# Reading a nanobody interface on a short-chain dehydrogenase

## The starting design and how it sits

The target is a short-chain dehydrogenase from Actinomycetes, a member of a large family of enzymes that use nicotinamide cofactors. The sequence may be one domain of the protein.

Target sequence: MPVVMIGSAPTNLTDTVLAQLRDAGWDVAPDESGPVDAVVVDAGLAEGTVNDTAVAELLAGARRWPFHSGDAGGGAIVVVGSRDQLGSGKRAEAAAVAGALASVVRSLALELAPAQVRVNLVAPFDPSVEDVRSLLPTPVAVEDVAATVAFLADPRSSYITGQILFCCGGASLLSSLSV

The binder is a nanobody, a single antibody domain that meets its target through three loops, CDR1, CDR2 and CDR3. Its residues are numbered sequentially along the chain shown, not by an antibody scheme.

Starting design: QVQLVESGGGLVQAGGSLRLSCAVSGRTSSVVEIGWFRQAPGKEREFVAGITWLFGFKYVADSAKGRFTISRDNAKNSVYLQMDSLKPEDTALYYCAADVSGAGTDPGDPSDWDYWGQGTQVTVSS

Structure prediction before any mutation:
Amino acid sequence: MPVVMIGSAPTNLTDTVLAQLRDAGWDVAPDESGPVDAVVVDAGLAEGTVNDTAVAELLAGARRWPFHSGDAGGGAIVVVGSRDQLGSGKRAEAAAVAGALASVVRSLALELAPAQVRVNLVAPFDPSVEDVRSLLPTPVAVEDVAATVAFLADPRSSYITGQILFCCGGASLLSSLSV
Amino acid sequence: QVQLVESGGGLVQAGGSLRLSCAVSGRTSSVVEIGWFRQAPGKEREFVAGITWLFGFKYVADSAKGRFTISRDNAKNSVYLQMDSLKPEDTALYYCAADVSGAGTDPGDPSDWDYWGQGTQVTVSS
């Protein structure tokens, strides 16, 4: 029975991810002692939180989280970033942190691949925080983003690592150069 | 610059409890992690527990697992070490330390920590 841990402060998104994983037969880690099959990290960028130390804390955690070792080795790290990594005229500081998280995810994927730990990022957008339009006509729901996070945590995505997956209803195609 | 001030040390009987506090001031927005170390006379400084500042991920050394709990209060810029079931071998000078570089790979290596407090003495009588 696979075990998930939240590697950051709880958010509505991480609570939703935990609910979906529990429904799929996952257990939630009771503490940091391990072992775990997945760690989910949400820096709160979609809610407008900007912290310069988010990258350093991700690195500290990723090197210490109690994934399975030896013959049973491996796991998944799923980082929640933001579509702001593509640029934002109103949130340049958030865009900088989002871009750094995406870059570090690629670097950690390279670093942790020999241990069979996959590292991927989901980049959502929150229409309640800004007036960015999506291509899909319905508003994004937290459940849609959580399903994408849960998929990347799940072994069904076992050949996916180092990837940035925009979960934004196509908003990412409306690039930062649009007026 | 980050400043660290420890408090809460003292004399306690074996089996007792103490709560240490670390008040963090200065450029607290640059802090990545706060840790507790201890140094008994004639021994090297030993990592006890740490907590990351933003995400709150906790690490506790094997010698302290099940007995010591680290926590933080970011509104007060403080980190706490709750020490329960104290033993005479826990007697030491306890230091709070801050990592602002984020480059450290070994929390047990004191050289990976950038700022240090003056220490608070914990003495556990048998």
């Amino acid at each position: 029975m696979p075990v998930v841990m939240i590697g950051s402060a709880p958010t509505n998104l991480t609570d939703t991810v935990l609910a979906q994983l529990r429904d799929a037969g996952w257990d939630v880690a009771p503490d940091e002692s391990g072992p775990v099959d997945a760690v989910v990290v949400d820096a709160g960028l979609a809610e407008g939180t900007v912290n310069d130390t988010a990258v350093a804390e991700l690195l500290a955690g990723a090197r210490r989280w109690p994934f399975h070792s030896g013959d049973a080795g491996g796991g998944a790290i799923v980082v929640v970033g933001s579509r702001d990594q593509l640029g934002s005229g109103k949130r340049a500081e958030a865009a900088a942190v989002a871009g750094a998280l995406a870059s570090v995810v690629r670097s950690l994927a390279l670093e942790l691949a020999p241990a069979q730990v996959r590292v991927n990022l989901v980049a959502p957008f929150d229409p309640s925080v800004e007036d960015v339009r999506s291509l899909l006509p319905t508003p994004v729901a937290v459940e849609d983003v959580a399903a994408t996070v849960a998929f990347l945590a799940d072994p069904r995505s076992s050949y996916i690592t180092g990837q940035i997956l925009f979960c934004c209803g196509g908003a990412s195609l409306l690039s930062s150069l649009s007026v | 610059q980050v400043q660290l001030v420890e408090s809460g040390g003292g004399l306690v009987q074996a089996g007792g409890s103490l709560r240490l506090s670390c008040a963090v001031s200065g450029r607290t927005s640059s802090v990545v992690e706060i840790g507790w170390f201890r140094q008994a006379p004639g021994k090297e400084r030993e990592f006890v527990a740490g907590i990351t500042w933003l995400f709150g991920f906790k690490y506790v050394a094997d010698s302290a697992k099940g007995r010591f709990t680290i926590s933080r209060d970011n509104a007060k810029n403080s980190v706490y070490l709750q020490m329960d079931s104290l033993k005479p071998e826990d007697t030491a000078l306890y230091y709070c330390a801050a990592d602002v570089s984020g480059a450290g790979t070994d929390p047990g290596d004191p050289s990976d920590w950038d700022y240090w407090g003056q220490g608070t003495q914990v003495t556990v009588s048998s």

Every structure and every verdict below was computed by structure prediction; none was measured in a laboratory.

In the starting model, CDR2 did most of the work. The binder's F55 lay among the target's S8, V41, A43, A54 and E57, while F57 rested against M5, E32 and W65. L54 touched N51, A54 and E57. The target's E57 also received backbone hydrogen bonds from W53, L54 and F55, and a hydrogen bond from T52. The target's R64 formed a second centre: E33 in CDR1 made a salt bridge to it, Y59 hydrogen-bonded to it, and P107 in CDR3 lay against it. V32 in CDR1 sat on T53 and A56. Each design below changed one or two binder residues in the current lead, the best version so far.

## Around the target's E57 and R64

The first design carried the replacement T52S in CDR2. Per the model, T52S probably lowered affinity for the target, so the starting design remained the lead. T52 had hydrogen-bonded to the target's E57 and packed against it; the position of S52 was too uncertain to read. Serine keeps the hydroxyl but lacks threonine's methyl group, so lost packing may be the reason.

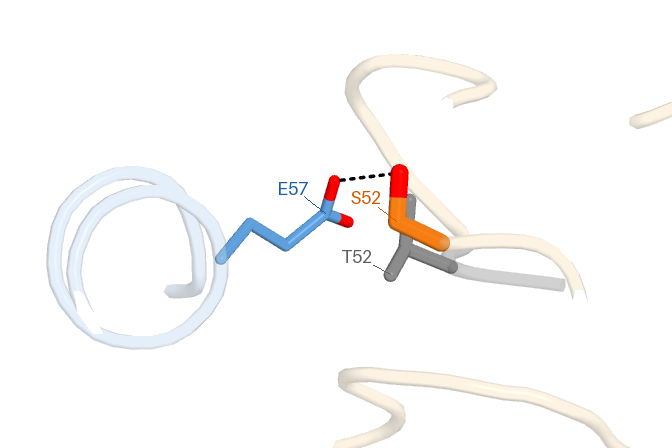
T52S, with the old side chain in gray, the new one in orange and the target's E57 in blue. The close-ups each come from a single predicted structure, whose polar contacts are dashed; the text counts only contacts that most of the models share.

The next design combined K58N and Y59R, neighbours in CDR2. Here is how the pair fared: it was predicted to bind the target worse, and neither was kept. K58 had only grazed the target's E32, whereas Y59 had both hydrogen-bonded to R64 and lain against it. Neither new side chain was placed reliably. Arginine at 59 would put one positive charge near another, a plausible cost, though the pair cannot be separated.

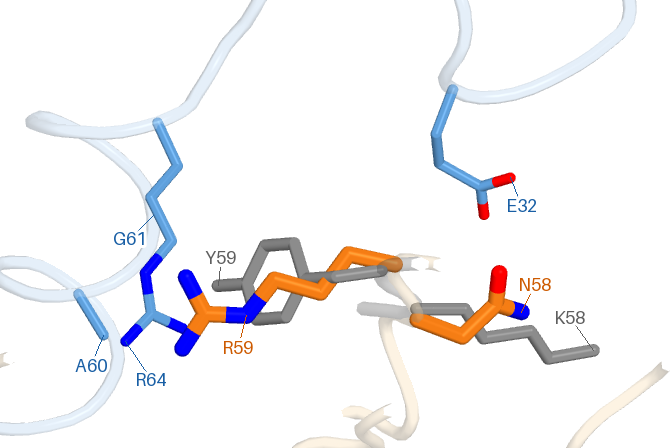
Y59R and K58N laid onto the earlier design's pose, near the target's E32, A60, G61 and R64.

Another design paired E33Y in CDR1 with F55H in CDR2. Probably, the two replacements left the binder holding the target less tightly, and the lead was unchanged. E33 had supplied the salt bridge to the target's R64, and F55 had filled the space among S8, V41, A43, A54 and E57. Neither Y33 nor H55 could be located with confidence. Tyrosine has no negative charge to offer R64, and histidine is smaller and more polar than phenylalanine; either change may have contributed.

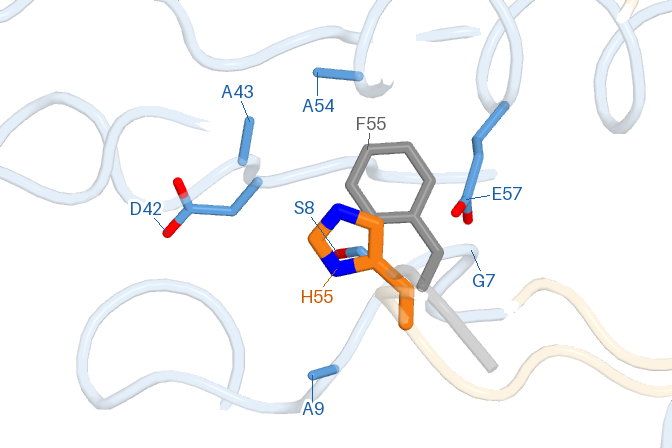
F55H laid onto the earlier design's pose, near the target's G7, S8, A9, D42, A43, A54 and E57.

E33V then tested position 33 alone. Per the model, E33V probably lowered affinity for the target, and E33 stayed. The glutamate's salt bridge to the target's R64 was the contact at stake, and the model gave no dependable placement for V33. Valine is uncharged and cannot make that bridge, which is the likeliest explanation.

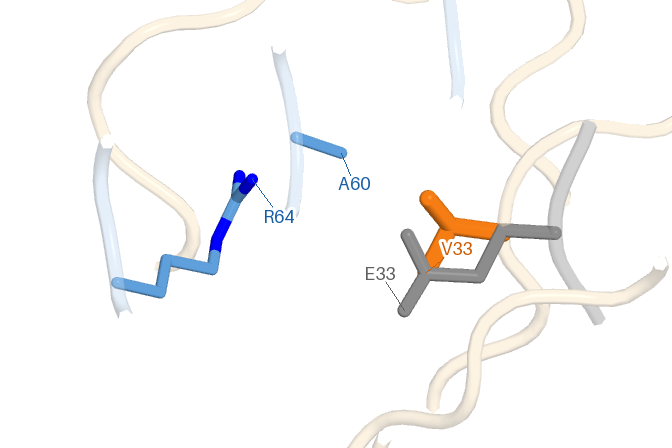
E33V, near the target's A60 and R64.

## The aromatic side chains of CDR2, and V32 beside them

F55W exchanged one aromatic residue for a larger one. The verdict on this design was that it should bind the target better, and W55 was carried forward into a new lead. F55 had touched the target's S8, V41, A43, A54 and E57; W55 kept all of these, kept the backbone hydrogen bond to E57, and added L58. The greater surface of tryptophan probably accounts for the gain.

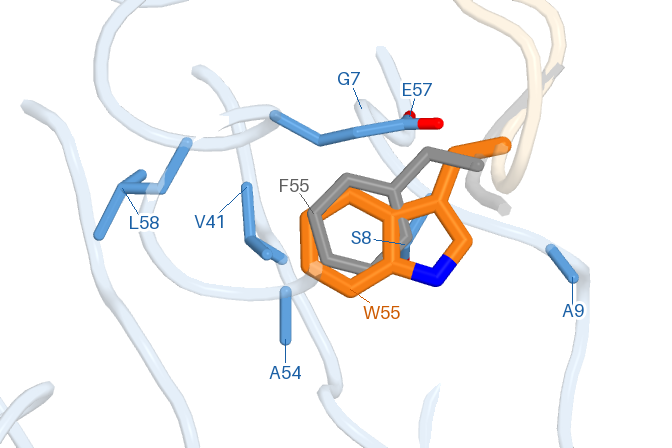
F55W, near the target's G7, S8, A9, V41, A54, E57 and L58.

The next design joined F57E to K58N. Probably, this pair left the binder holding the target far less tightly, and it was dropped. F57 had rested against the target's M5, E32 and W65, and K58 against E32; neither replacement settled into a trustworthy position. Glutamate would bring a negative charge towards E32, while asparagine would remove a positive one. Both effects point the same way, but their shares are unknown.

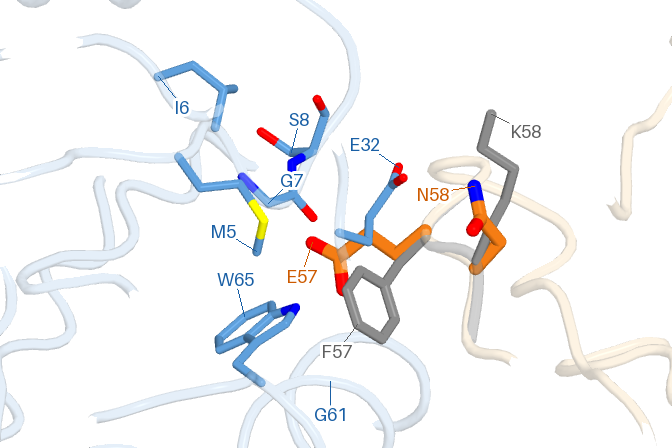
F57E and K58N laid onto the earlier design's pose, near the target's M5, I6, G7, S8, E32, G61 and W65.

V32A and Y59E came together in the following design. Per the model, the combination probably lowered affinity for the target by a wide margin, and the lead kept V32 and Y59. V32 had sat on the target's A56, and Y59 had lain against R64. Neither A32 nor E59 was confidently placed. Alanine offers less surface than valine, and glutamate lacks tyrosine's ring. Opposite charge alone evidently did not rescue the pair, even with R64 close by.

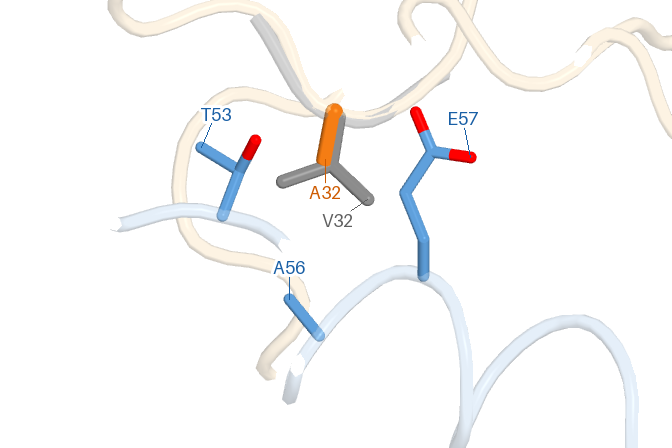
V32A laid onto the earlier design's pose, near the target's T53, A56 and E57.

## The edge of CDR1 and the CDR3 loop

S29A changed a CDR1 residue at the margin of the interface. The model's answer was that this design should bind the target about the same, so S29 was retained. Both S29 and A29 made only glancing contact with the target's T53. The serine hydroxyl therefore appears to matter little here.

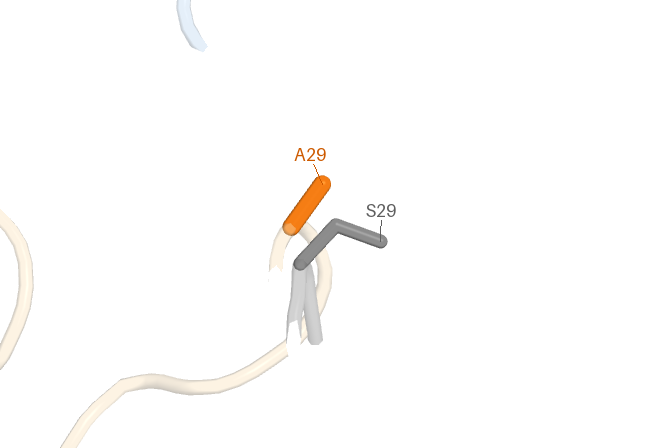
S29A, with no target residue close enough to be drawn.

G56R in CDR2 and G102A in CDR3 were introduced together. Probably, the two left the binder holding the target more tightly, and both were carried forward. R56, like G56, only skimmed the target's E32 and E57, though its positive charge could suit those acids. A102 moved from a light touch on A56 and L59 to firm contact with A56, plus a backbone hydrogen bond to R63. F57 also gained contact with P66. The new contacts favor G102A as a contributor, but nothing isolates it from G56R.

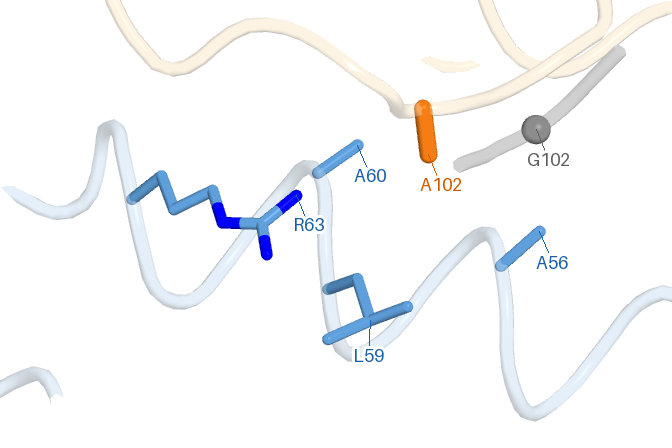
G102A, near the target's A56, L59, A60 and R63.

D99N altered a CDR3 residue that had no steady contact with the target. Per the model, D99N probably boosted affinity for the target, and N99 joined the lead. It made no steady contact either. Elsewhere, A103 came to rest on the target's A60 and the backbone of G104 hydrogen-bonded to R64, while F57 lost P66, Y59 lost its hydrogen bond to R64, and A102 lost A56. This mixed exchange does not clearly explain the gain.

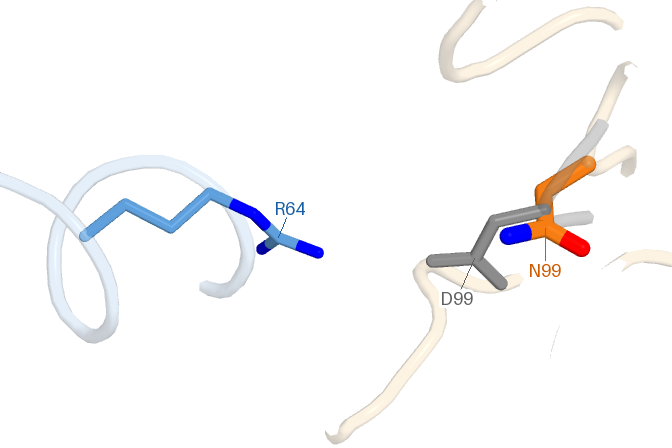
D99N, near the target's R64.

S29V returned to the margin of CDR1. As for this design, it was predicted to bind the target worse, and S29 stayed. V29 brushed the target's T53 just as S29 had, so the contacts do not explain the result. Valine is bulkier than both serine and alanine, and that extra size may be poorly tolerated.

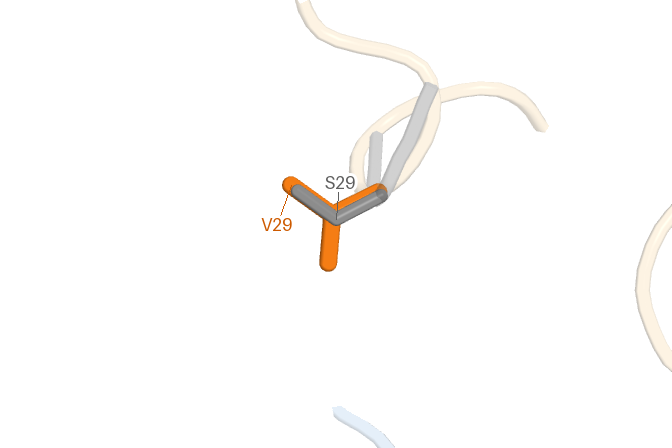
S29V, with no target residue close enough to be drawn.

## L54 and its neighbours

The next design carried L54T and Y59R, both in CDR2. Probably, this pair left the binder holding the target far less tightly, and neither was kept. L54 had covered the target's N51 and E57, with a backbone hydrogen bond to E57, and Y59 had lain against R64. The new side chains could not be placed reliably. Threonine is smaller and more polar than leucine, and arginine again brings like charge towards R64; the blame cannot be divided.

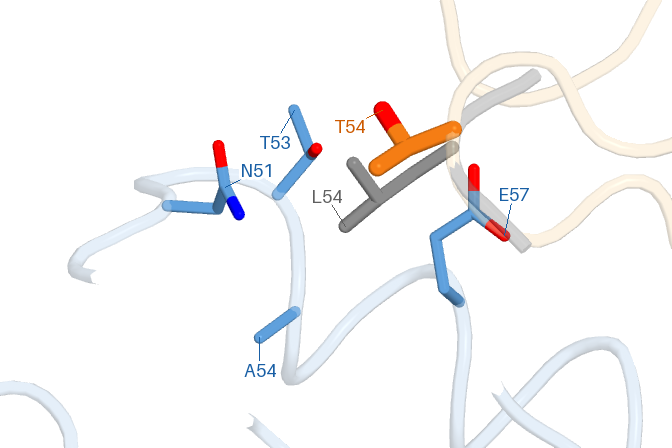
L54T laid onto the earlier design's pose, near the target's N51, T53, A54 and E57.

L54M was then joined with A103H in CDR3. Per the model, the pair probably lowered affinity for the target, and the lead stood. M54 kept E57, including the backbone hydrogen bond, but lost N51. H103 gave up A103's contact with A60, and G104 lost its backbone hydrogen bond to R64. In return, Y59 regained its hydrogen bond to R64, and A102 reached A56 and L59. The larger, more polar histidine may have disturbed CDR3, but the two replacements were not separated.

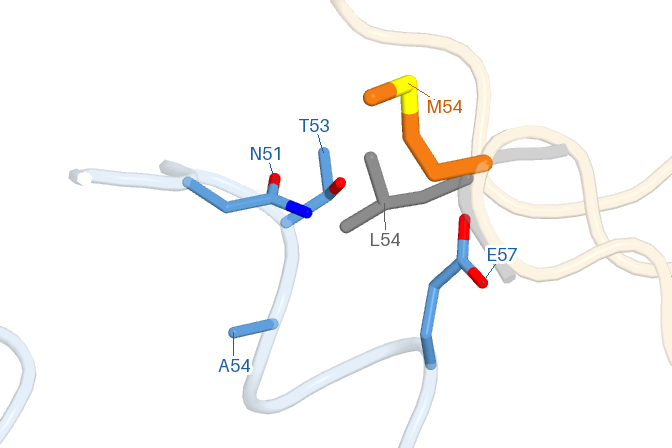
L54M, near the target's N51, T53, A54 and E57.

E33D and W55F appeared together in another design. The outcome for this variant was a prediction of far worse binding to the target, and both original residues stayed. D33 no longer held a steady contact with the target's R64; aspartate keeps the charge but is shorter than glutamate. F55 kept most of W55's contacts and lost L58. T52 gained packing against E57, and L54 against A54, without apparent compensation. The earlier F55W result suggests that W55F carried some cost, but this design does not show how much.

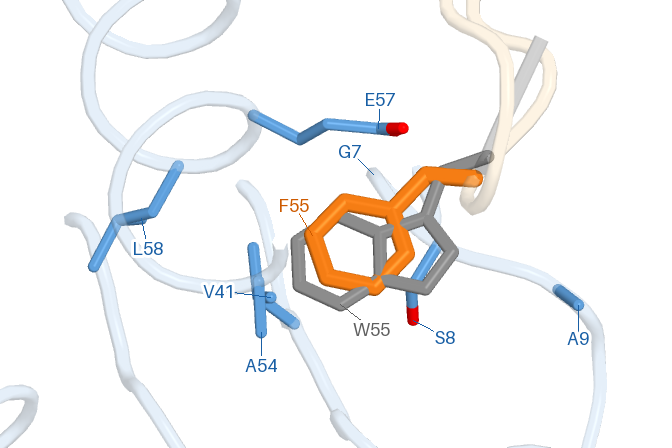
W55F, near the target's G7, S8, A9, V41, A54, E57 and L58.

## CDR1 and CDR2 side by side

T52Y placed a large aromatic residue where threonine had been. Probably, T52Y left the binder holding the target far less tightly, and T52 was retained. T52 had hydrogen-bonded to the target's E57, and Y52 had no dependable placement. Tyrosine also carries a hydroxyl, so its much greater bulk is the likelier problem.

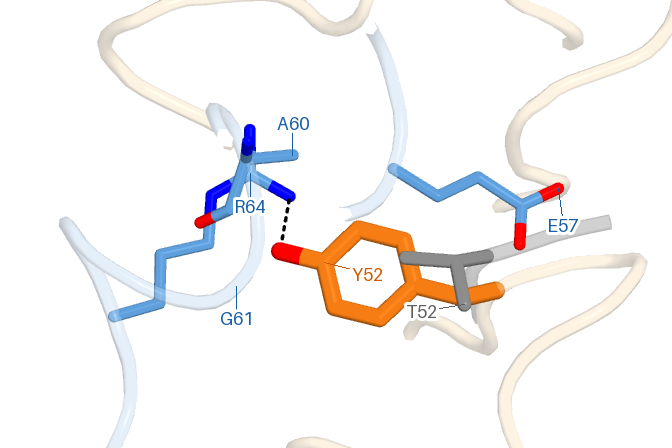
T52Y, near the target's E57, A60, G61 and R64.

V32Y likewise enlarged a side chain, this time in CDR1. Per the model, V32Y probably lowered affinity for the target by a large amount, and V32 stayed. V32 had nestled against the target's T53 and A56; the model was unsure where Y32 would go. The tyrosine ring may simply be too large for this spot.

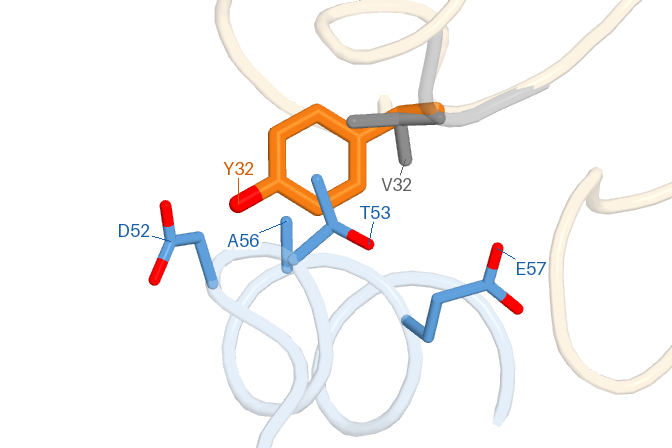
V32Y laid onto the earlier design's pose, near the target's D52, T53, A56 and E57.

F57Q replaced an aromatic ring with a polar, uncharged side chain. The finding for this design was that it should bind the target worse, so F57 was kept. F57 had lain against the target's M5, E32, R64 and W65. Q57 instead touched G7 and hydrogen-bonded to W65. One hydrogen bond probably did not repay the lost aromatic packing.

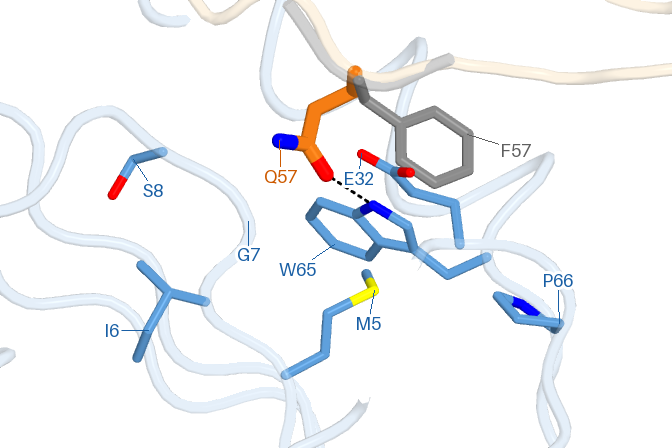
F57Q, near the target's M5, I6, G7, S8, E32, W65 and P66.

E33I and R56K were made together. Probably, the pair left the binder holding the target far less tightly, and the lead kept E33 and R56. E33 had bridged to the target's R64, while R56 had only skimmed E32 and E57. Neither new side chain was positioned with confidence. Isoleucine cannot replace the glutamate's charge, whereas lysine preserves that of arginine, so E33I is the more likely culprit, though this was not tested separately.

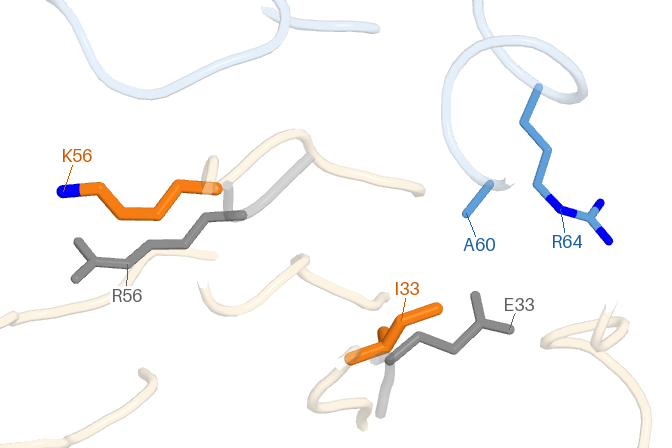
E33I and R56K, near the target's A60 and R64.

## The final design

The best design overall was the lead carrying F55W, G56R, G102A and D99N. It was predicted to bind far better than the starting design, with moderate confidence in its modelled interface.

Final design: QVQLVESGGGLVQAGGSLRLSCAVSGRTSSVVEIGWFRQAPGKEREFVAGITWLWRFKYVADSAKGRFTISRDNAKNSVYLQMDSLKPEDTALYYCAANVSAAGTDPGDPSDWDYWGQGTQVTVSS

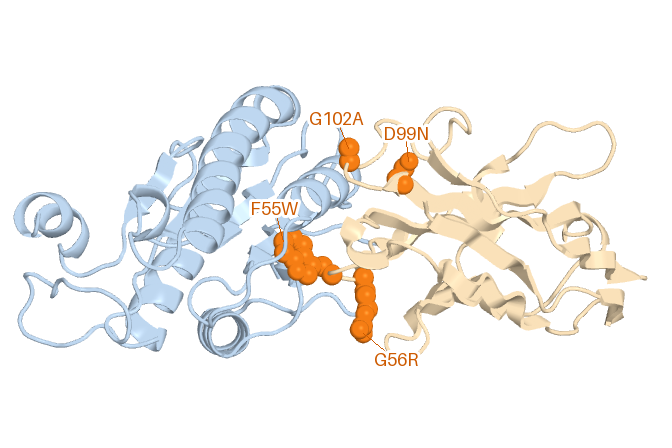
The whole final complex, with the target in pale blue, the binder in pale orange and the side chains that differ from the start as orange spheres.

## What this target wants from a binder

The predictions favor a large aromatic residue at position 55, tryptophan over phenylalanine, set among the target's S8, V41, A43, A54, E57 and L58. Position 57 also favors an aromatic side chain: glutamine alone was predicted to weaken binding, and glutamate did so alongside K58N.

Position 33 favors glutamate, which can bridge to the target's R64. Valine alone was unfavorable, as were tyrosine, isoleucine and the shorter aspartate in combination with other changes. Position 52 favors threonine, beside the target's E57; both the smaller serine and the bulky tyrosine were predicted to be worse. Position 32 favors valine: tyrosine was clearly unfavorable, and alanine was tested only alongside Y59E.

Some advice is less certain. Leucine at 54 and tyrosine at 59 look worth keeping, but their replacements were never tested alone. A positive charge at 58, near the target's E32, carries the same doubt. Arginine at 56 and alanine at 102 were favored as a pair, while asparagine at 99 was favored alone, for reasons the contacts leave open. At position 29, small residues suffice and valine is best avoided. Overall, the predictions favor broad aromatic contact in CDR2 and a well-placed negative charge facing R64, and they caution against adding bulk at positions 32 and 52.